# Editing a helical minibinder against Terasakiella hemerythrin

The starting design was a 66-residue minibinder that laid its first helix across a mostly helical face of hemerythrin from Terasakiella. All effects on binding came from a model's assessment of predicted complexes, so structures and outcomes alike were computed rather than measured.

Target sequence: MIKIEWDDYLATGIDVIDMDHKILLGLINQVFDVGVEKDDAKLTLILESLADYVDEHFKREEILMQICGYKNLEEHKEKHRKITETVQGLFKIYQTNPALVNIDGFQTFLADWLPTHILNEDHGYKDTLLANRDLIEMVKDRI

Starting binder: QLSRKEKNKAILVFFLQLYFYKNGGKPLSFEEFIEELKDFGFNYSEEEKEELKEFYEEMKKELEEQ

Computed backbone of the complex, before any changes:
């Protein structure tokens, strides 16, 4: 398992998205912390929160990409779908039988994946979304 | 913190077990597995693939033997 630290070059410049990324990073680090403590009750709560928040975050990103007219929206949504399927698939298996799930490998995967996804994919929408800051401000409380 | 080697093996074991369960006990070939990981942005050198393939086949055999 790997702890990740926020670095400012991860920032998209979109406040609601950057807050989401910091919260996701924190949840991934909580899987690290609780996995070391071997607290199964806390681990269940954190995995549930992570599965829910990943889904909510991607919905927010996709809405913003859509209303701002990001040209690669559909390719980006497909990458989100694959991650969502993995995270939700893990949580469903965990609820059925925790012994079938490699928590160390899962946390390690997410800790390596999140910064890579931000830099390689999310930074692709920066110019489009930043050009539409006023529109984003109009909708941020409803997303 | 994990070395790069330890990180790659941990991620491999996670996905191998996940796909094994989701596919009803039918693990992916190593080539299919590596292609799936590319979709998440994981790219391995040829040297890394050679080592991972050996480890993957070991873990796959253990899963199939239960």
């Amino acid at each position: 398992m790997i702890k990740i630290e926020w670095d400012d070059y991860l920032a998209t410049g979109i406040d609601v998205i950057d807050m989401d990324h910091k919260i996701l990073l924190g949840l991934i680090n909580q899987v690290f912390d609780v996995g070391v403590e071997k607290d199964d009750a806390k681990l269940t709560l954190i995995l549930e929160s992570l599965a829910d928040y990943v889904d909510e975050h991607f919905k927010r990103e996709e809405i913003l990409m859509q209303i701002c007219g990001y040209k690669n929206l559909e390719e980006h949504k497909e990458k989100h779908r694959k991650i969502t399927e993995t995270v939700q698939g893990l949580f469903k298996i965990y609820q059925t039988n925790p012994a079938l799930v490699n928590i160390d490998g899962f946390q390690t995967f997410l800790a390596d994946w999140l910064p890579t996804h931000i830099l390689n994919e999310d930074h692709g929408y920066k110019d489009t979304l930043l050009a539409n800051r006023d529109l984003i401000e109009m909708v941020k409380d409803r997303i | 913190q994990l070395s790069r080697k330890e990180k790659n093996k941990a991620i491999l074991v996670f996905f191998l077990q996940l796909y094994f369960y989701k596919n009803g006990g039918k693990p992916l070939s190593f080539e299919e597995f590596i292609e799936e990981l590319k979709d998440f942005g994981f790219n391995y050198s040829e040297e890394e693939k050679e080592e991972l393939k050996e480890f993957y086949e070991e873990m796959k055999k253990e899963l199939e033997e239960q």

The binder's first helix ran from Lys7, paired with target Asp112, through Ala10, Ile11, Phe14 and Phe15 to Tyr21, beside target Ile93 and Leu100. Asp39 and Phe40 in the second helix, and Phe42 in the following loop, covered the area around target Lys82, Phe109 and Trp113. Each mutant was compared with the parent sequence, meaning the best design up to that point.

## Ile11 to Leu and Phe40 to Asp

Binder Ile11 rested on target Thr108 and Phe109, and binder Phe40 on target Lys82, Ile83, Phe109 and Trp113. The mutant was far less likely to bind, by the model, and had no reliable pose. A charge on that greasy patch was plausibly costly, but the edits could not be separated here.

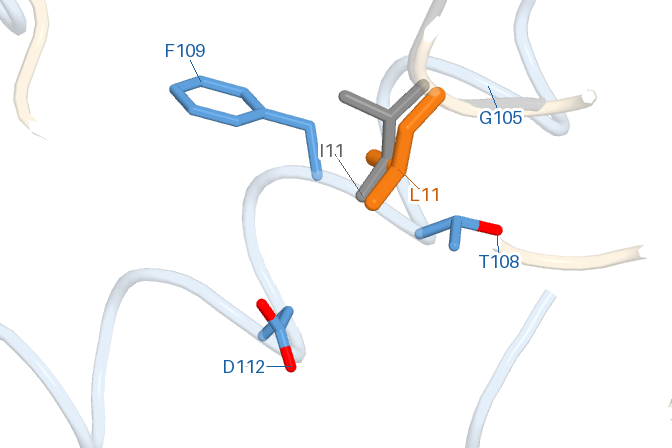
Ile11 to Leu, overlaid on the parent's pose near target Thr108 and Phe109, with the old side chain gray, the new one orange and target residues blue. Each close-up shows one of several predicted models, with close polar atoms joined by dashes; the text goes by what most predictions agree on, which may be fewer bonds.

## Val13 to Ser

Binder Val13 only grazed target Asn102. This edit was expected to help and was kept. Ser13 hydrogen-bonded to Asn102 and binder Gln17 settled against the same residue, while binder Tyr21 left target Ile93. A smaller side chain may have made room beside this target loop.

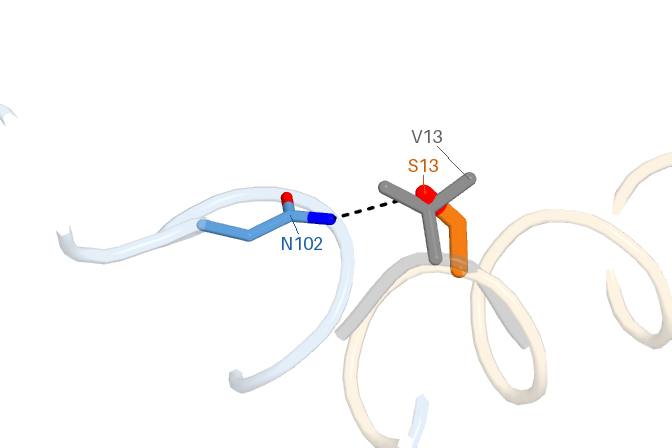
Val13 to Ser beside target Asn102.

## Leu16 to Ile and Lys49 to Leu

Neither binder Leu16, in the first helix, nor Lys49, in the third, had lasting contact with the target. The model rated the mutant more likely to bind, so both edits entered the parent sequence. The new residues also stayed off the interface, and binder Asp39 lost its packing against target Lys82. The contacts did not explain the gain.

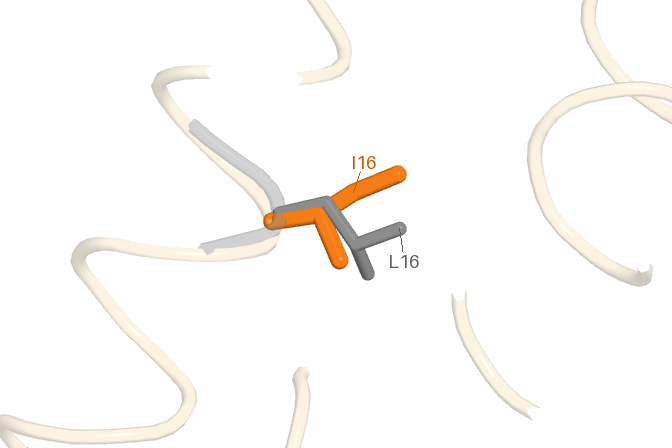
Leu16 to Ile, with no target residue near enough to draw.

## Phe14 to Tyr

Binder Phe14 sat among target Thr86, Leu90, Asn102, Gly105, Phe106 and Phe109. The edit was expected to hurt badly, and the model could not place the binder with confidence. This snug, largely nonpolar pocket probably had no room or hydrogen-bond partner for an added hydroxyl.

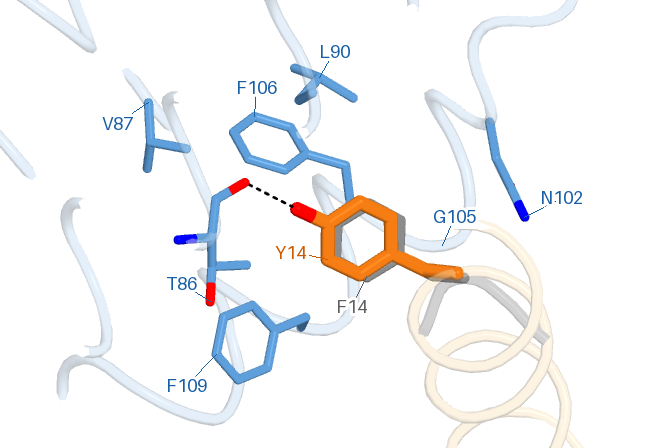
Phe14 to Tyr among target Thr86, Leu90, Phe106 and Phe109.

## Gln1 to Ile and Phe40 to Ala

Binder Gln1 touched target Ile2 and hydrogen-bonded to the backbone of target Lys3, while binder Phe40 covered the patch around target Trp113. Binding became far less likely, by the model, with no convincing pose. Removing the ring presumably left a gap, though the Gln1 edit may have contributed.

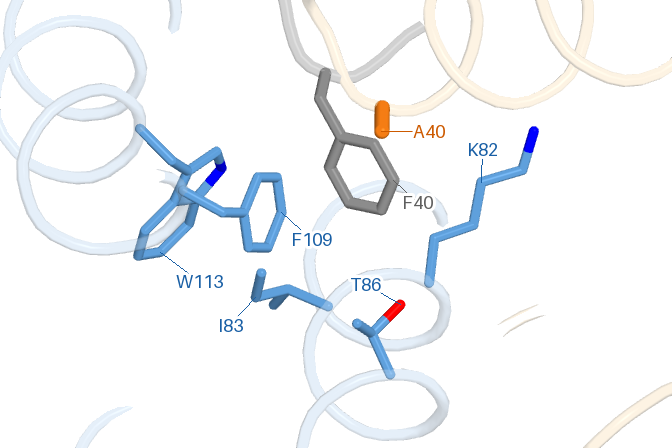
Phe40 to Ala, overlaid on the parent's pose near target Ile83, Phe109 and Trp113.

## Leu2 to Phe and Ser13 to His

Binder Leu2 leaned on target Ile2, and binder Ser13 hydrogen-bonded to target Asn102. Together the edits were expected to hurt. Phe2 found no stable contact, His13 merely brushed Asn102, and binder Gln17 lost its packing there. Despite some gains elsewhere, either larger ring may have fitted poorly.

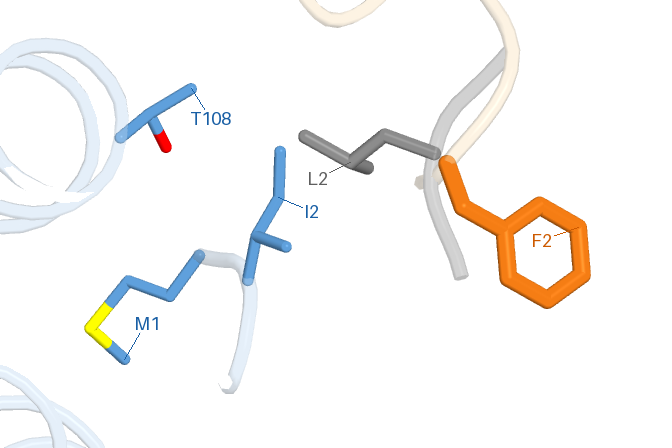
Leu2 to Phe near target Met1, Ile2 and Thr108.

## Ile11 to Leu

This time the edit to binder Ile11, against target Thr108 and Phe109, came alone. By the model, the mutant was much less likely to bind and lacked a trustworthy pose. Leucine is similarly greasy but branches farther from the backbone, so shape was the likely problem. This edit could therefore have accounted for the earlier result with Phe40 to Asp.

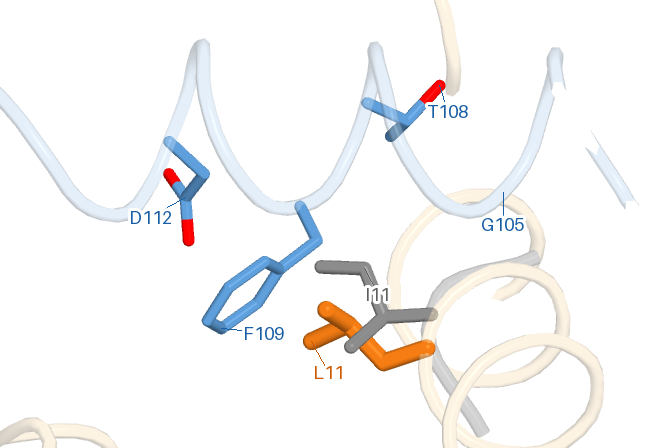
Ile11 to Leu beside target Thr108, Phe109 and Asp112.

## Leu2 to Met and Tyr21 to Met

Binder Leu2 contacted target Ile2, and binder Tyr21 contacted target Leu100. The pair made binding less likely, by the model. Met2 additionally reached target Met1 and Thr108, and Met21 added target Ile93. However, binder Ser13 lost its hydrogen bond, Phe40 left target Trp113, and Phe42 left target Asp112. Gains at the edges may have come at the center's expense.

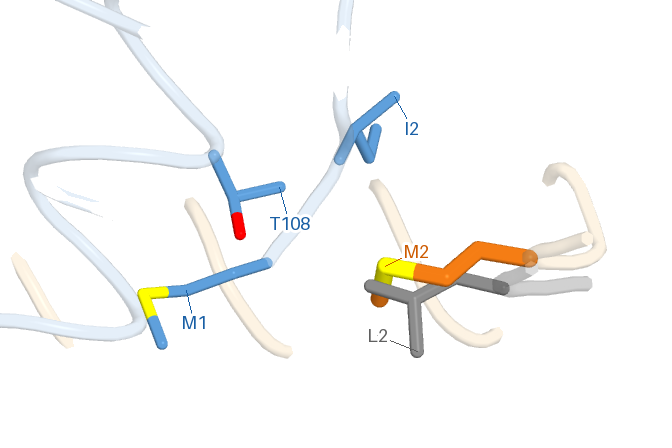
Leu2 to Met near target Met1, Ile2 and Thr108.

## Leu18 to Ile and Asp39 to Glu

Binder Leu18 lay against target Leu90, and binder Asp39 formed a salt bridge with target Lys82. These conservative edits were expected to hurt severely, and no dependable pose emerged. Altered branching or a longer acid could each have upset the fit.

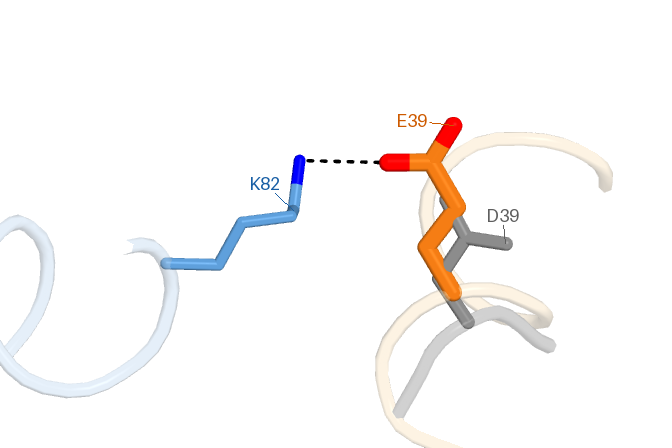
Asp39 to Glu beside target Lys82.

## Leu2 to Glu and Ala10 to Gly

Binder Leu2 met target Ile2, and binder Ala10 met target Thr108. The model judged the mutant far less likely to bind and left its placement uncertain. Glutamate suits a greasy neighbor poorly, while glycine removes a methyl group and tends to loosen helices, so either could have been responsible.

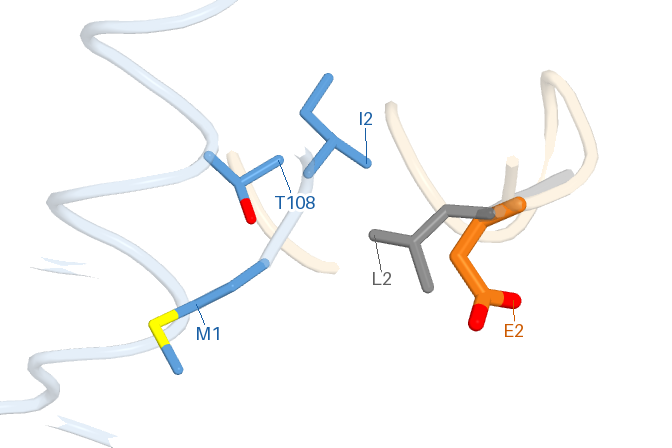
Leu2 to Glu near target Met1, Ile2 and Thr108.

## Lys7 to Asp

Binder Lys7 lay along target Ile2, Thr108 and Asp112, forming a salt bridge with the aspartate. Reversing its charge was expected to hurt. Asp7 still touched Ile2 and Thr108, but the bridge vanished and other contacts shifted, with binder Phe40 leaving target Trp113. Repulsion from Asp112 was a likely cause.

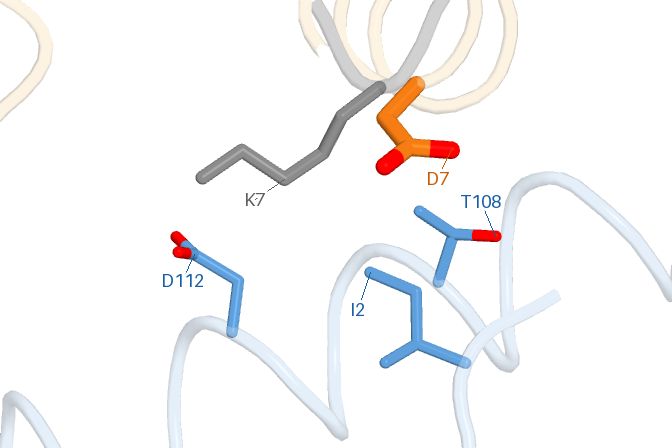
Lys7 to Asp near target Ile2, Thr108 and Asp112.

## Ser13 to Ala and Ser45 to Thr

Binder Ser13 hydrogen-bonded to target Asn102, whereas Ser45, in a binder loop, had no persistent target contact. The mutant was more likely to bind, by the model, and became the parent sequence. Ala13 scarcely reached Asn102, binder Phe14 lost contact with it, and Thr45 stayed clear of the target. Neither edit could be credited alone, but the hydrogen bond appeared dispensable, suggesting that small size mattered more at position 13.

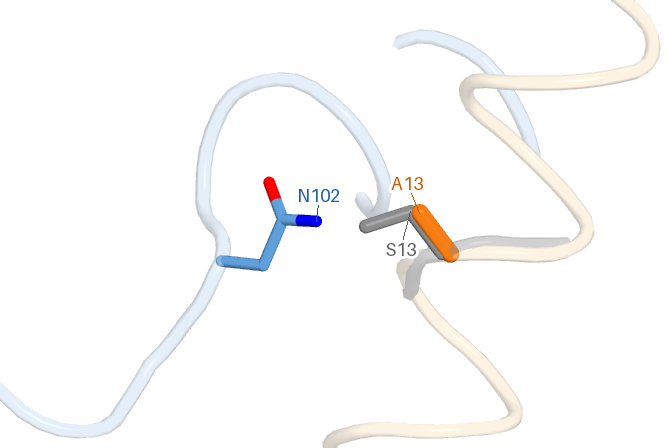
Ser13 to Ala beside target Asn102.

## Phe14 to Val and Gln17 to Phe

Binder Phe14 filled the pocket between target Leu90 and Phe109, and binder Gln17 both touched and hydrogen-bonded to target Asn102. The combination was expected to hurt greatly and gave no credible pose. Valine probably underfilled the pocket, and phenylalanine could not supply glutamine's hydrogen bond.

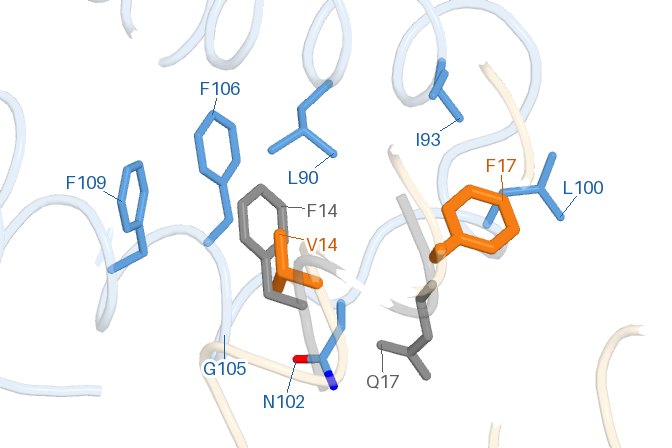
Phe14 to Val and Gln17 to Phe near target Leu90, Asn102, Phe106 and Phe109.

## Phe40 to Ile

Binder Phe40 spanned target Lys82, Ile83, Phe109 and Trp113. With this edit alone, binding was far less likely, by the model, and the pose was unresolved. Being hydrophobic was apparently not enough. A broad, flat ring seemed to suit this patch, consistent with the mutants carrying Asp and Ala here.

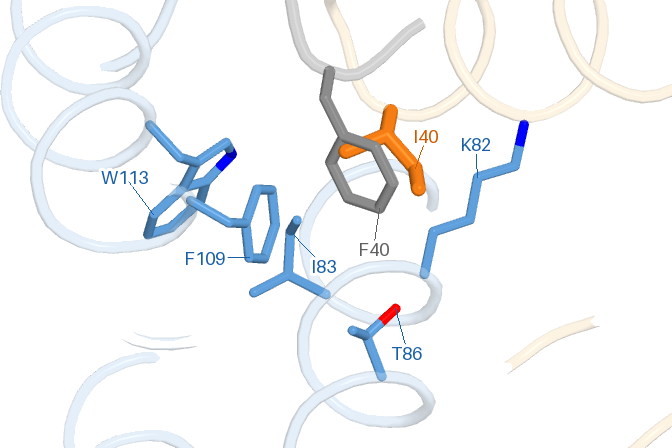
Phe40 to Ile among target Lys82, Ile83, Phe109 and Trp113.

## Gln17 to Tyr and Tyr21 to Trp

Binder Gln17 hydrogen-bonded to target Asn102, and binder Tyr21 rested on target Leu100. The model found this mutant much less likely to bind. Tyr17 gave up Asn102 and only skimmed Leu100, which Trp21 still touched. Farther off, binder Asp39 lost a backbone hydrogen bond to target Lys79, and binder Phe42 left target Asp112 and Trp113. The added bulk may have tilted the binder.

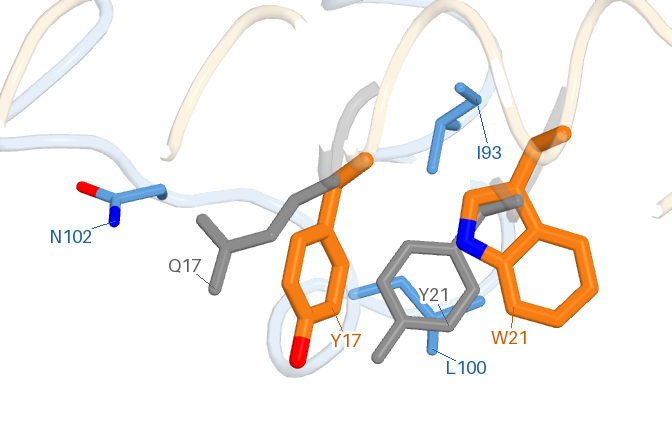
Gln17 to Tyr and Tyr21 to Trp near target Ile93, Leu100 and Asn102.

## Leu2 to Met and Ile11 to Arg

Binder Leu2 touched target Ile2, and binder Ile11 touched target Thr108 and Phe109. The mutant was about as likely to bind as the parent sequence, by the model, and was not kept. Met2 again added target Met1 and Thr108. Arg11 retained Phe109 and formed a salt bridge with target Asp112, against which binder Lys7 no longer packed. Unlike leucine, arginine may have offset an imperfect fit by reaching that charge, though Met2 could also have compensated.

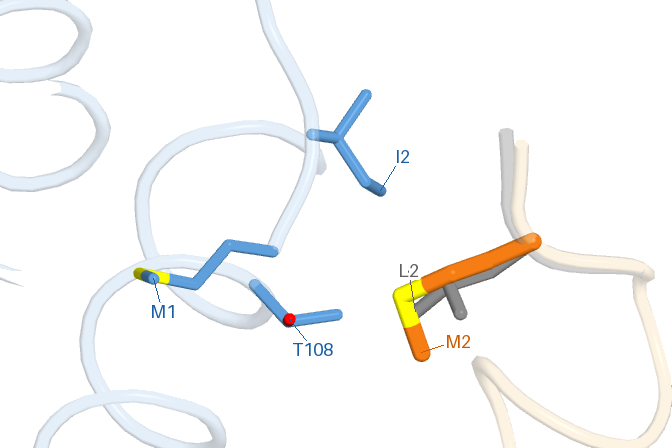
Leu2 to Met beside target Met1, Ile2 and Thr108.

## What this target wants from a binder

The best design carried Val13 to Ala, Leu16 to Ile, Ser45 to Thr and Lys49 to Leu. By the model, it was far more likely to bind than the starting design, and its interface was confidently predicted.

Final binder: QLSRKEKNKAILAFFIQLYFYKNGGKPLSFEEFIEELKDFGFNYTEEELEELKEFYEEMKKELEEQ

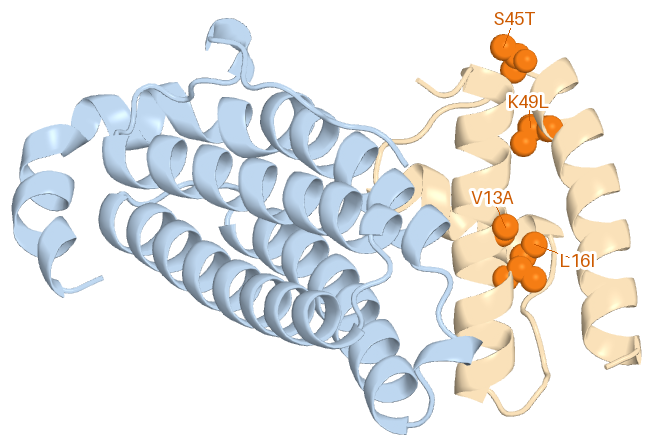
The final complex, with the target pale blue, the binder pale orange and side chains differing from the start as orange spheres.

The predictions favored phenylalanine at binder positions 14 and 40, fitted around target Phe109 and its mostly nonpolar neighbors. Binder Phe15 and Phe42 also contacted Phe109 but were never edited. Position 11 favored isoleucine over leucine, with arginine tolerated alongside Met2.

Around that core, the model preferred lysine to an acid at binder position 7, facing target Asp112, and a small residue at position 13, near target Asn102. Keeping binder Leu2, Ala10, Gln17, Leu18, Tyr21 and Asp39 looked prudent, although each was edited only in pairs.

The predictions argued against reshaping the central hydrophobic side chains, even conservatively, and more tentatively against adding bulky rings near target Leu100 and Asn102. The modelled gains all came from edits at the rim of the interface or away from it.